Designing a minibinder against a TNT-related glycohydrolase toxin protein

A phenylalanine next to a proline in a surface loop is the landmark of this site on the glycohydrolase toxin TNT-related protein from Streptococcus salivarius. The binder has 73 residues, with an N-terminal loop followed by two helices.

Target sequence: MSLKENDNSIIPTGFSDKDGNIVRESSFLDDEGNIDWDKFAPFGGFVCNDDGPVIKIIKITKYGSVDRYGKTPFGRYVCPVINNNYYSYEQRSLPYSFETVKHFIYNVHDNYDCPEEIKNAIFKKYNIENYEDLLECQEGTVAEAFNQCGGATQIKLKISVIDYVTLGIMELSNNENKYI

Starting binder: FDDDGDDDFSEEEEEELEEFQEAFEAIFEAMERVLKRIANNPDPEDELEELKELKKDYFKLYLEYIEAYKKFR

In silico complex, binder last:
């Protein structure tokens, strides 16, 4: 089957940052060993014009599904999934070695599905006043960065994915049909 | 872009929060496995009850996480 997995029992595919993320090039790290996001992907990695990042405000419920690549299912940046199609990894301009990250897909719901105590805790955490504020996110195009082409649509979430999942607004989906 | 959003804490606090993140991931993986079994079972009463218990475990863990988060802030 896959001969690549047996060629060299352990092949380092990149360079480790301080948090154990594996990046494709050591030049992506600053002198402290952190990924240098400000240098390579300023303004959240969004395409910019003379006035700053080109972003529009949307409600995350605009999309039925979103995805991300990372070590964990958590974070604040996702891409929309449209008609079961994903942006390629290279369109996301991420610094990580592809084989070291996982693909997470979420269904988006326009309602809570959580205990009231949980909702109140999250509202306090982010100082959010109402449901509509919770749904407002920033949408733009991913710029070229980390020697990757960019071009995906990217959404910077109002709150982290874990918090949307806790509220029931996002739900980790069964993605076997999308990978097979 | 990727921003784990949790780098506002000290290294000591961040290590404790990483343990929560690992626990959350484990529960998500368990939920995913149960959801797959529900999808393949025309009468998934036991699986639905298991999912309810996992959700209760998740919310209990989340409240512990929020309490830890408050202590760091």
């Amino acid at each position: 089957m896959s001969l690549k997995e047996n060629d060299n029992s352990i092949i380092p595919t990149g360079f480790s940052d301080k948090d154990g993320n594996i990046v494709r090039e050591s030049s992506f790290l600053d002198d402290e060993g952190n990924i240098d996001w400000d240098k390579f992907a300023p303004f959240g990695g969004f395409v910019c014009n003379d006035d700053g990042p080109v972003i529009k405000i949307i409600k995350i419920t605009k999309y039925g599904s979103v995805d991300r690549y990372g070590k964990t299912p958590f974070g604040r940046y996702v891409c929309p999934v449209i008609n079961n199609n994903y942006y390629s990894y290279e369109q996301r301009s991420l610094p990580y070695s592809f084989e070291t990250v996982k693909h997470f897909i979420y269904n988006v719901h326009d309602n809570y599905d959580c205990p009231e105590e949980i909702k109140n805790a999250i509202f306090k955490k982010y100082n959010i006043e109402n449901y509509e504020d919770l749904l407002e996110c920033q949408e733009g195009t991913v710029a070229e960065a980390f020697n990757q082409c960019g071009g995906a649509t990217q959404i910077k979430l109002k709150i982290s994915v874990i918090d949307y999942v806790t509220l029931g607004i996002m739900e980790l989906s069964n993605n076997e049909n999308k990978y097979i | 872009f990727d921003d784990d959003g949790d780098d506002d804490f000290s290294e000591e606090e961040e290590e404790e929060l990483e343990e929560f993140q690992e626990a959350f991931e484990a529960i998500f993986e368990a939920m995913e496995r149960v959801l797959k079994r529900i999808a393949n079972n025309p009468d998934p009463e036991d699986e639905l009850e298991e999912l309810k218990e996992l959700k209760k475990d998740y919310f209990k863990l989340y409240l512990e996480y929020i309490e830890a988060y408050k202590k760091f802030r």

Every structure and outcome here comes from computer prediction, and none has been confirmed by experiment.

The landmark is target F74. Binder helix 1 lies across it and P73, helix 2 runs along target I118, I162 and T166, and the N-terminal loop reaches target W37. Each variant is compared with the template, the best design so far.

The first variant, F to I at position 24 in helix 1, leaves predicted binding about the same. Isoleucine touches target F74 and I162 just as phenylalanine does, so a branched hydrophobic side chain seems an adequate stand-in for the ring. The template keeps F24.

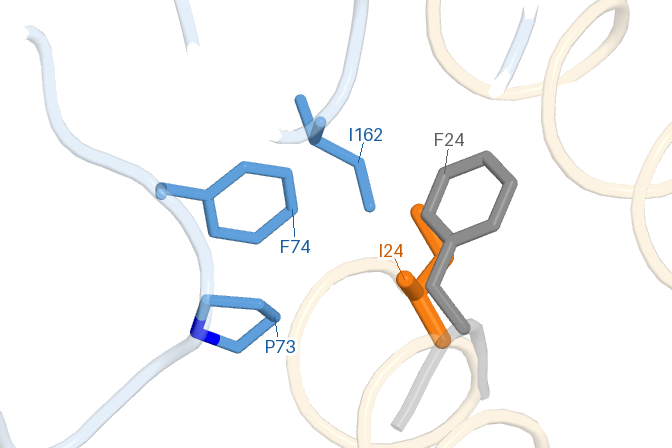
F to I at position 24 beside target P73, F74 and I162, with the old side chain gray, the new one orange and target residues blue. Throughout, dashed lines are the polar contacts of just the one model drawn; a bond that most other predictions lack is treated as absent in the text.

E to M at position 25 is predicted to strengthen binding greatly. The glutamate only grazes the target's T72 to F74 loop, whereas methionine settles against P73, K102 and F104. A flexible, nonpolar chain probably suits the two rings and the lysine's hydrocarbon stem better than a carboxylate does. Binder E32 also gains a salt bridge to target K102. This variant becomes the template.

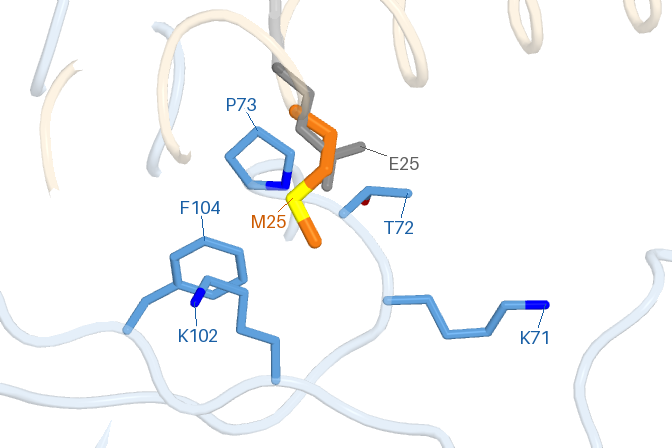
E to M at position 25, with target K71, T72, P73, K102 and F104.

Y to H at position 65 in helix 2 is expected to reduce affinity sharply. The tyrosine leans on target F74 and hydrogen bonds to K125, while histidine makes no lasting contact, presumably because it is too short. Binder M25 also slips away from target K102 and F104.

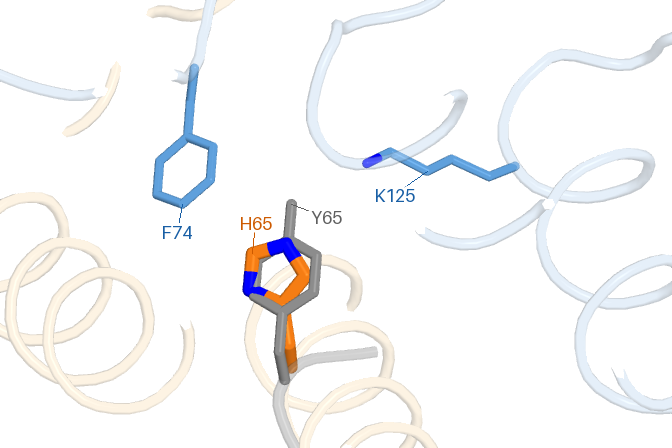
Y to H at position 65, with target F74 and K125.

F to W at position 28 comes out behind in the prediction. This helix 1 phenylalanine sits among target P73, F104, Y106, I162, V165 and L172. Tryptophan keeps much of that but loses F104 and I162, which suggests that the larger ring fits the hydrophobic pocket less well.

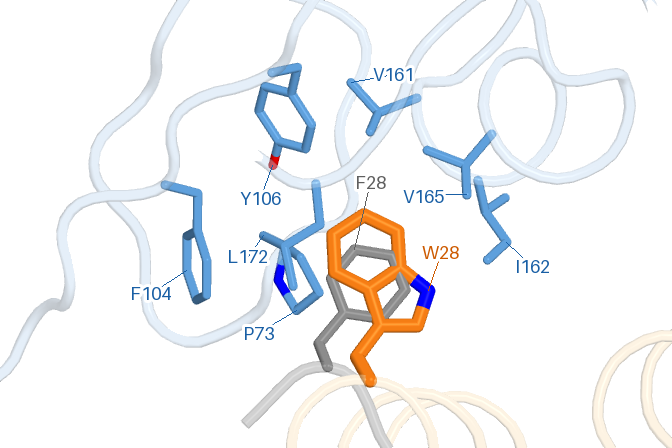
F to W at position 28, among target P73, F104, Y106, I162, V165 and L172.

F to H at position 24 together with I to H at position 66 is expected to hurt badly. H24 keeps target I162 but loses F74, and H66, in helix 2, keeps A121 but loses K125. Both replace a hydrophobic side chain with a more polar one, a plausible cost that cannot be divided between them.

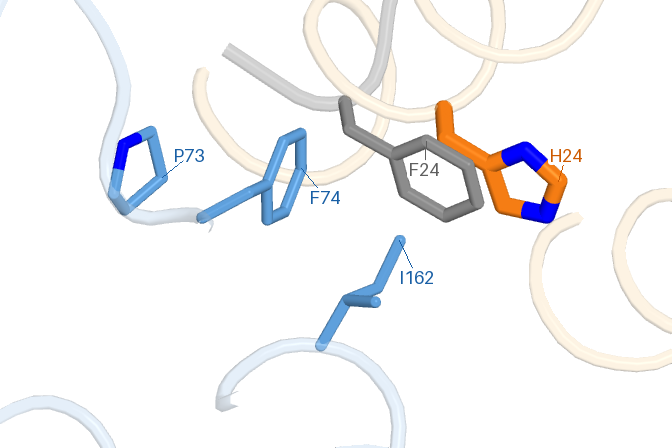
F to H at position 24, with target P73, F74 and I162.

For E to R at position 32 in helix 1, the predicted effect is negative. The glutamate pairs with target K102 and rests against L172, while arginine only brushes L172 and E176. A positive charge is probably unwelcome so near the lysine.

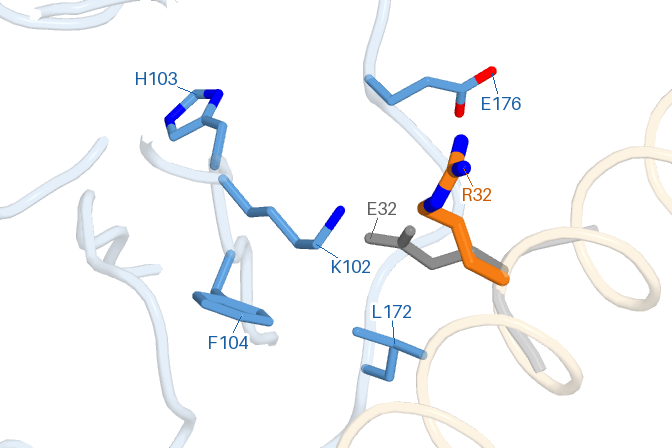
E to R at position 32, with target K102, H103, F104, L172 and E176.

F to W at position 24 with I to F at position 38 is predicted to weaken binding substantially. W24 still meets target F74 but loses I162, and position 38 has no stable target contact with either residue. Poor fit of the bulky tryptophan is a reasonable guess, though an indirect effect of F38 is also possible.

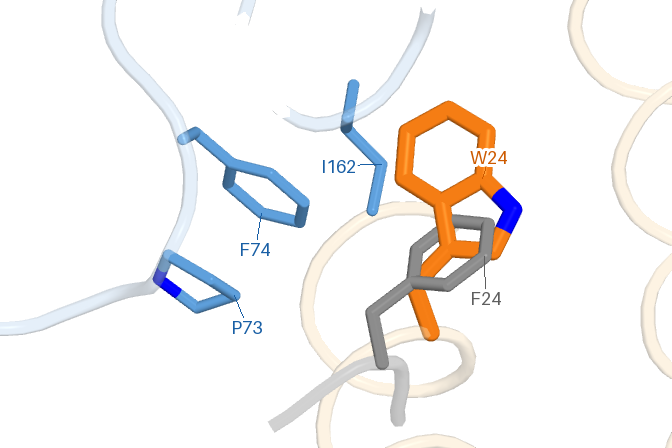
F to W at position 24, with target P73, F74 and I162.

E to R at position 32, now joined by Y to L at position 69, comes out far behind in the prediction. Arginine again gives up the salt bridge to target K102. In helix 2, the tyrosine lies against target K125, which leucine scarcely reaches. The drop exceeds that for R32 alone, so losing the tyrosine probably adds a cost.

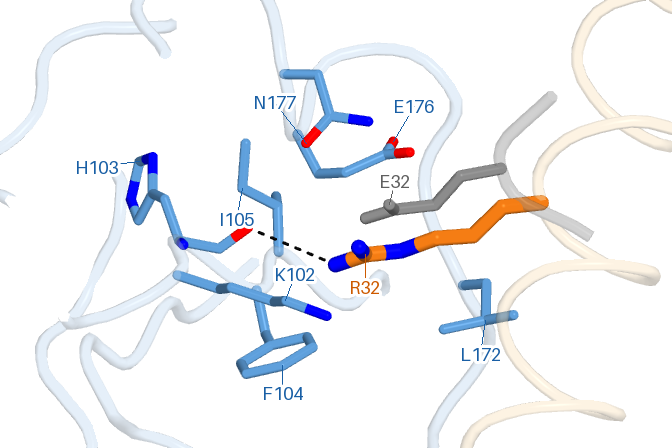
E to R at position 32, with target K102, H103, F104, L172, E176 and N177.

D to K at position 3 in the N-terminal loop is expected to reduce affinity. Lysine keeps the aspartate's contact with target W37 and adds a salt bridge to D38, so the local contacts do not explain the result. Farther away, binder E32 loses target K102 and binder A39 loses target N177.

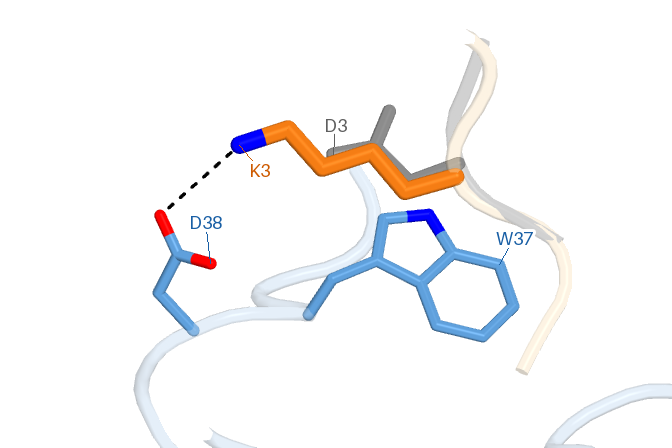
D to K at position 3, with target W37 and D38.

F to L at position 1 with Y to L at position 65 has a strongly negative predicted effect. L1 loses target A41 but retains W37, G44, Y77 and the backbone hydrogen bond to Q154. L65 holds neither target F74 nor K125. The resemblance to H65 points toward the missing tyrosine, although this pair cannot prove it.

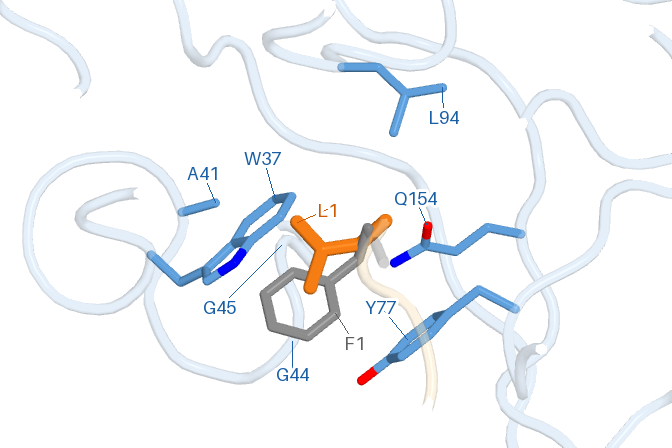
F to L at position 1, with target W37, A41, G44, Y77 and Q154.

F to V at position 28 with K to L at position 36 is predicted to weaken binding. Valine reaches only target L172 out of the whole pocket. Farther along helix 1, the lysine's contact with target E176 gives way to a glancing one between leucine and N174. An underfilled pocket is a likely cause, but either substitution could contribute.

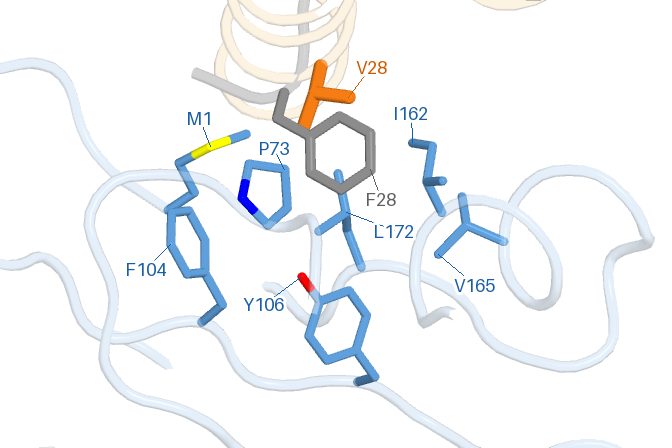
F to V at position 28, with target P73, F104, Y106, I162, V165 and L172.

M to K at position 25 with Y to D at position 69 is expected to hurt severely. The binder can no longer be placed reliably, so there are no new contacts to read. The pair puts charges where methionine meets target P73, K102 and F104 and where tyrosine meets K125, and their separate effects are unknown.

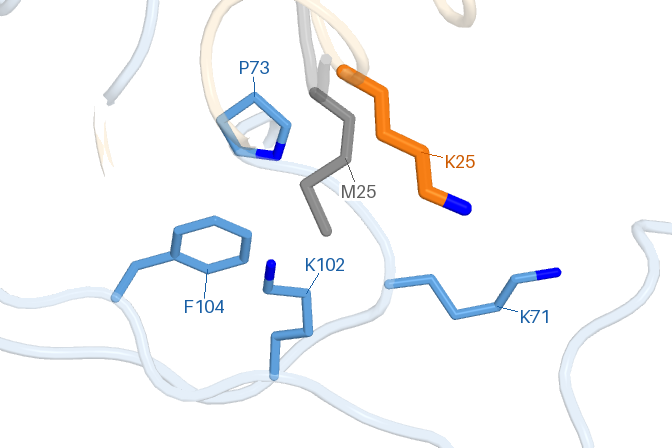
M to K at position 25, with target K71, P73, K102 and F104.

D to E at position 3 is expected to enhance affinity. The longer glutamate still touches target W37, but it also brings its charge near the like-charged D38, so nothing local clearly accounts for the gain. In helix 1, E32 moves from target L172 to F104 and L35 picks up L172, hinting at a small shift in how the binder sits. E3 joins M25 in the template.

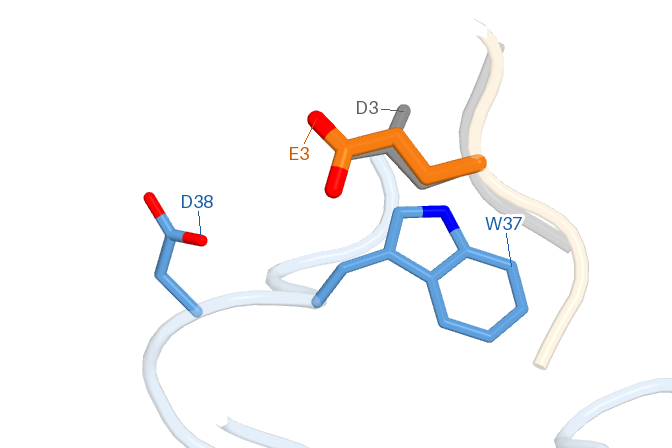
D to E at position 3, with target W37 and D38.

M to E at position 25 with Y to Q at position 62 falls far behind in the prediction, and the binding arrangement becomes uncertain. The first substitution undoes the earlier gain from methionine. The second removes a helix 2 tyrosine that lies against target I118, I122 and T166 and hydrogen bonds to D163. That may add to the loss, but its share is not isolated.

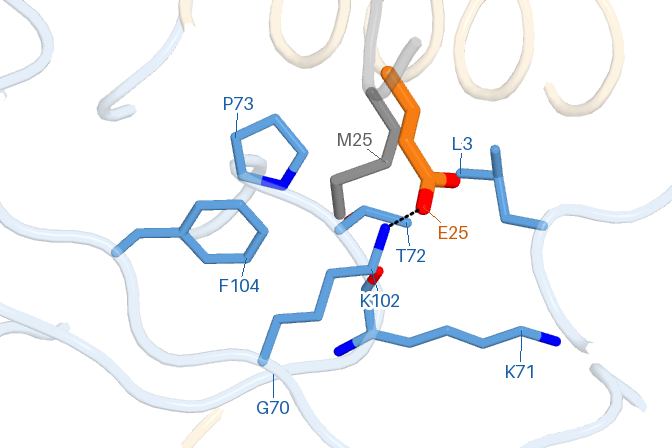
M to E at position 25, with target K71, T72, P73, K102 and F104.

E to I at position 32 makes little difference to predicted affinity. Isoleucine loses the salt bridge to target K102, keeps F104 and adds L172, while binder M31 also reaches L172. Hydrophobic contact apparently makes up for the ion pair, a compensation that arginine does not offer. The template keeps E32.

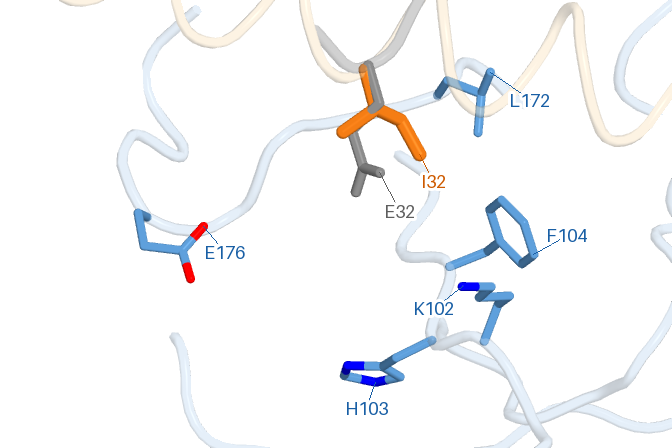
E to I at position 32, with target K102, F104 and L172.

F to N at position 1 with Q to G at position 21 is expected to help. Asparagine loses target A41 and G45, keeps W37, Y77 and the backbone bond to Q154, and adds a hydrogen bond to the G44 backbone. In helix 1, glycine gives up most of the glutamine's contact with target T72 and F74, while binder F24 gains P73, E29 gains F104 and Y62 gains I162. The new hydrogen bond, closer seating of the helices, or both could be responsible. Both substitutions are kept.

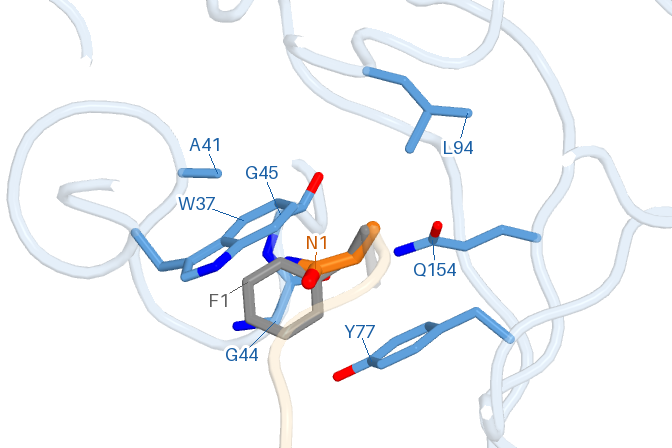
F to N at position 1, with target W37, A41, G44, G45, Y77 and Q154.

That variant is the best overall. It carries N1, E3, G21 and M25, has a confidently modelled interface, and is predicted to bind far more strongly than the starting design.

Final binder: NDEDGDDDFSEEEEEELEEFGEAFMAIFEAMERVLKRIANNPDPEDELEELKELKKDYFKLYLEYIEAYKKFR

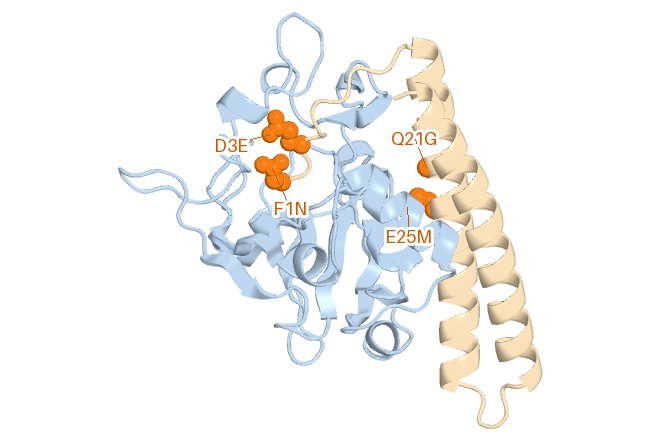
The final complex, with the target pale blue, the binder pale orange and side chains that differ from the start as orange spheres.

For this target, the predictions favor a hydrophobic face on helix 1: methionine at position 25 against target P73, K102 and F104, phenylalanine at 28 in the pocket by Y106 and V165, and phenylalanine or isoleucine at 24 against F74 and I162. Position 32 accepts glutamate or isoleucine. On helix 2 they favor tyrosine at 65, bridging target F74 and K125, and probably at 69. Binder Y58, F59 and Y62 cover the target surface around I118 and T166, though none is tested alone. In the loop, D2 holds target R68 and Y96, glutamate is preferred at position 3, and asparagine at 1 is supported only together with glycine at 21.

The predictions argue against charge at position 25, tryptophan at 28, arginine at 32, lysine at 3 and shorter side chains at 65. Histidine or tryptophan at 24 and valine at 28 are also suspect, on evidence from paired substitutions only.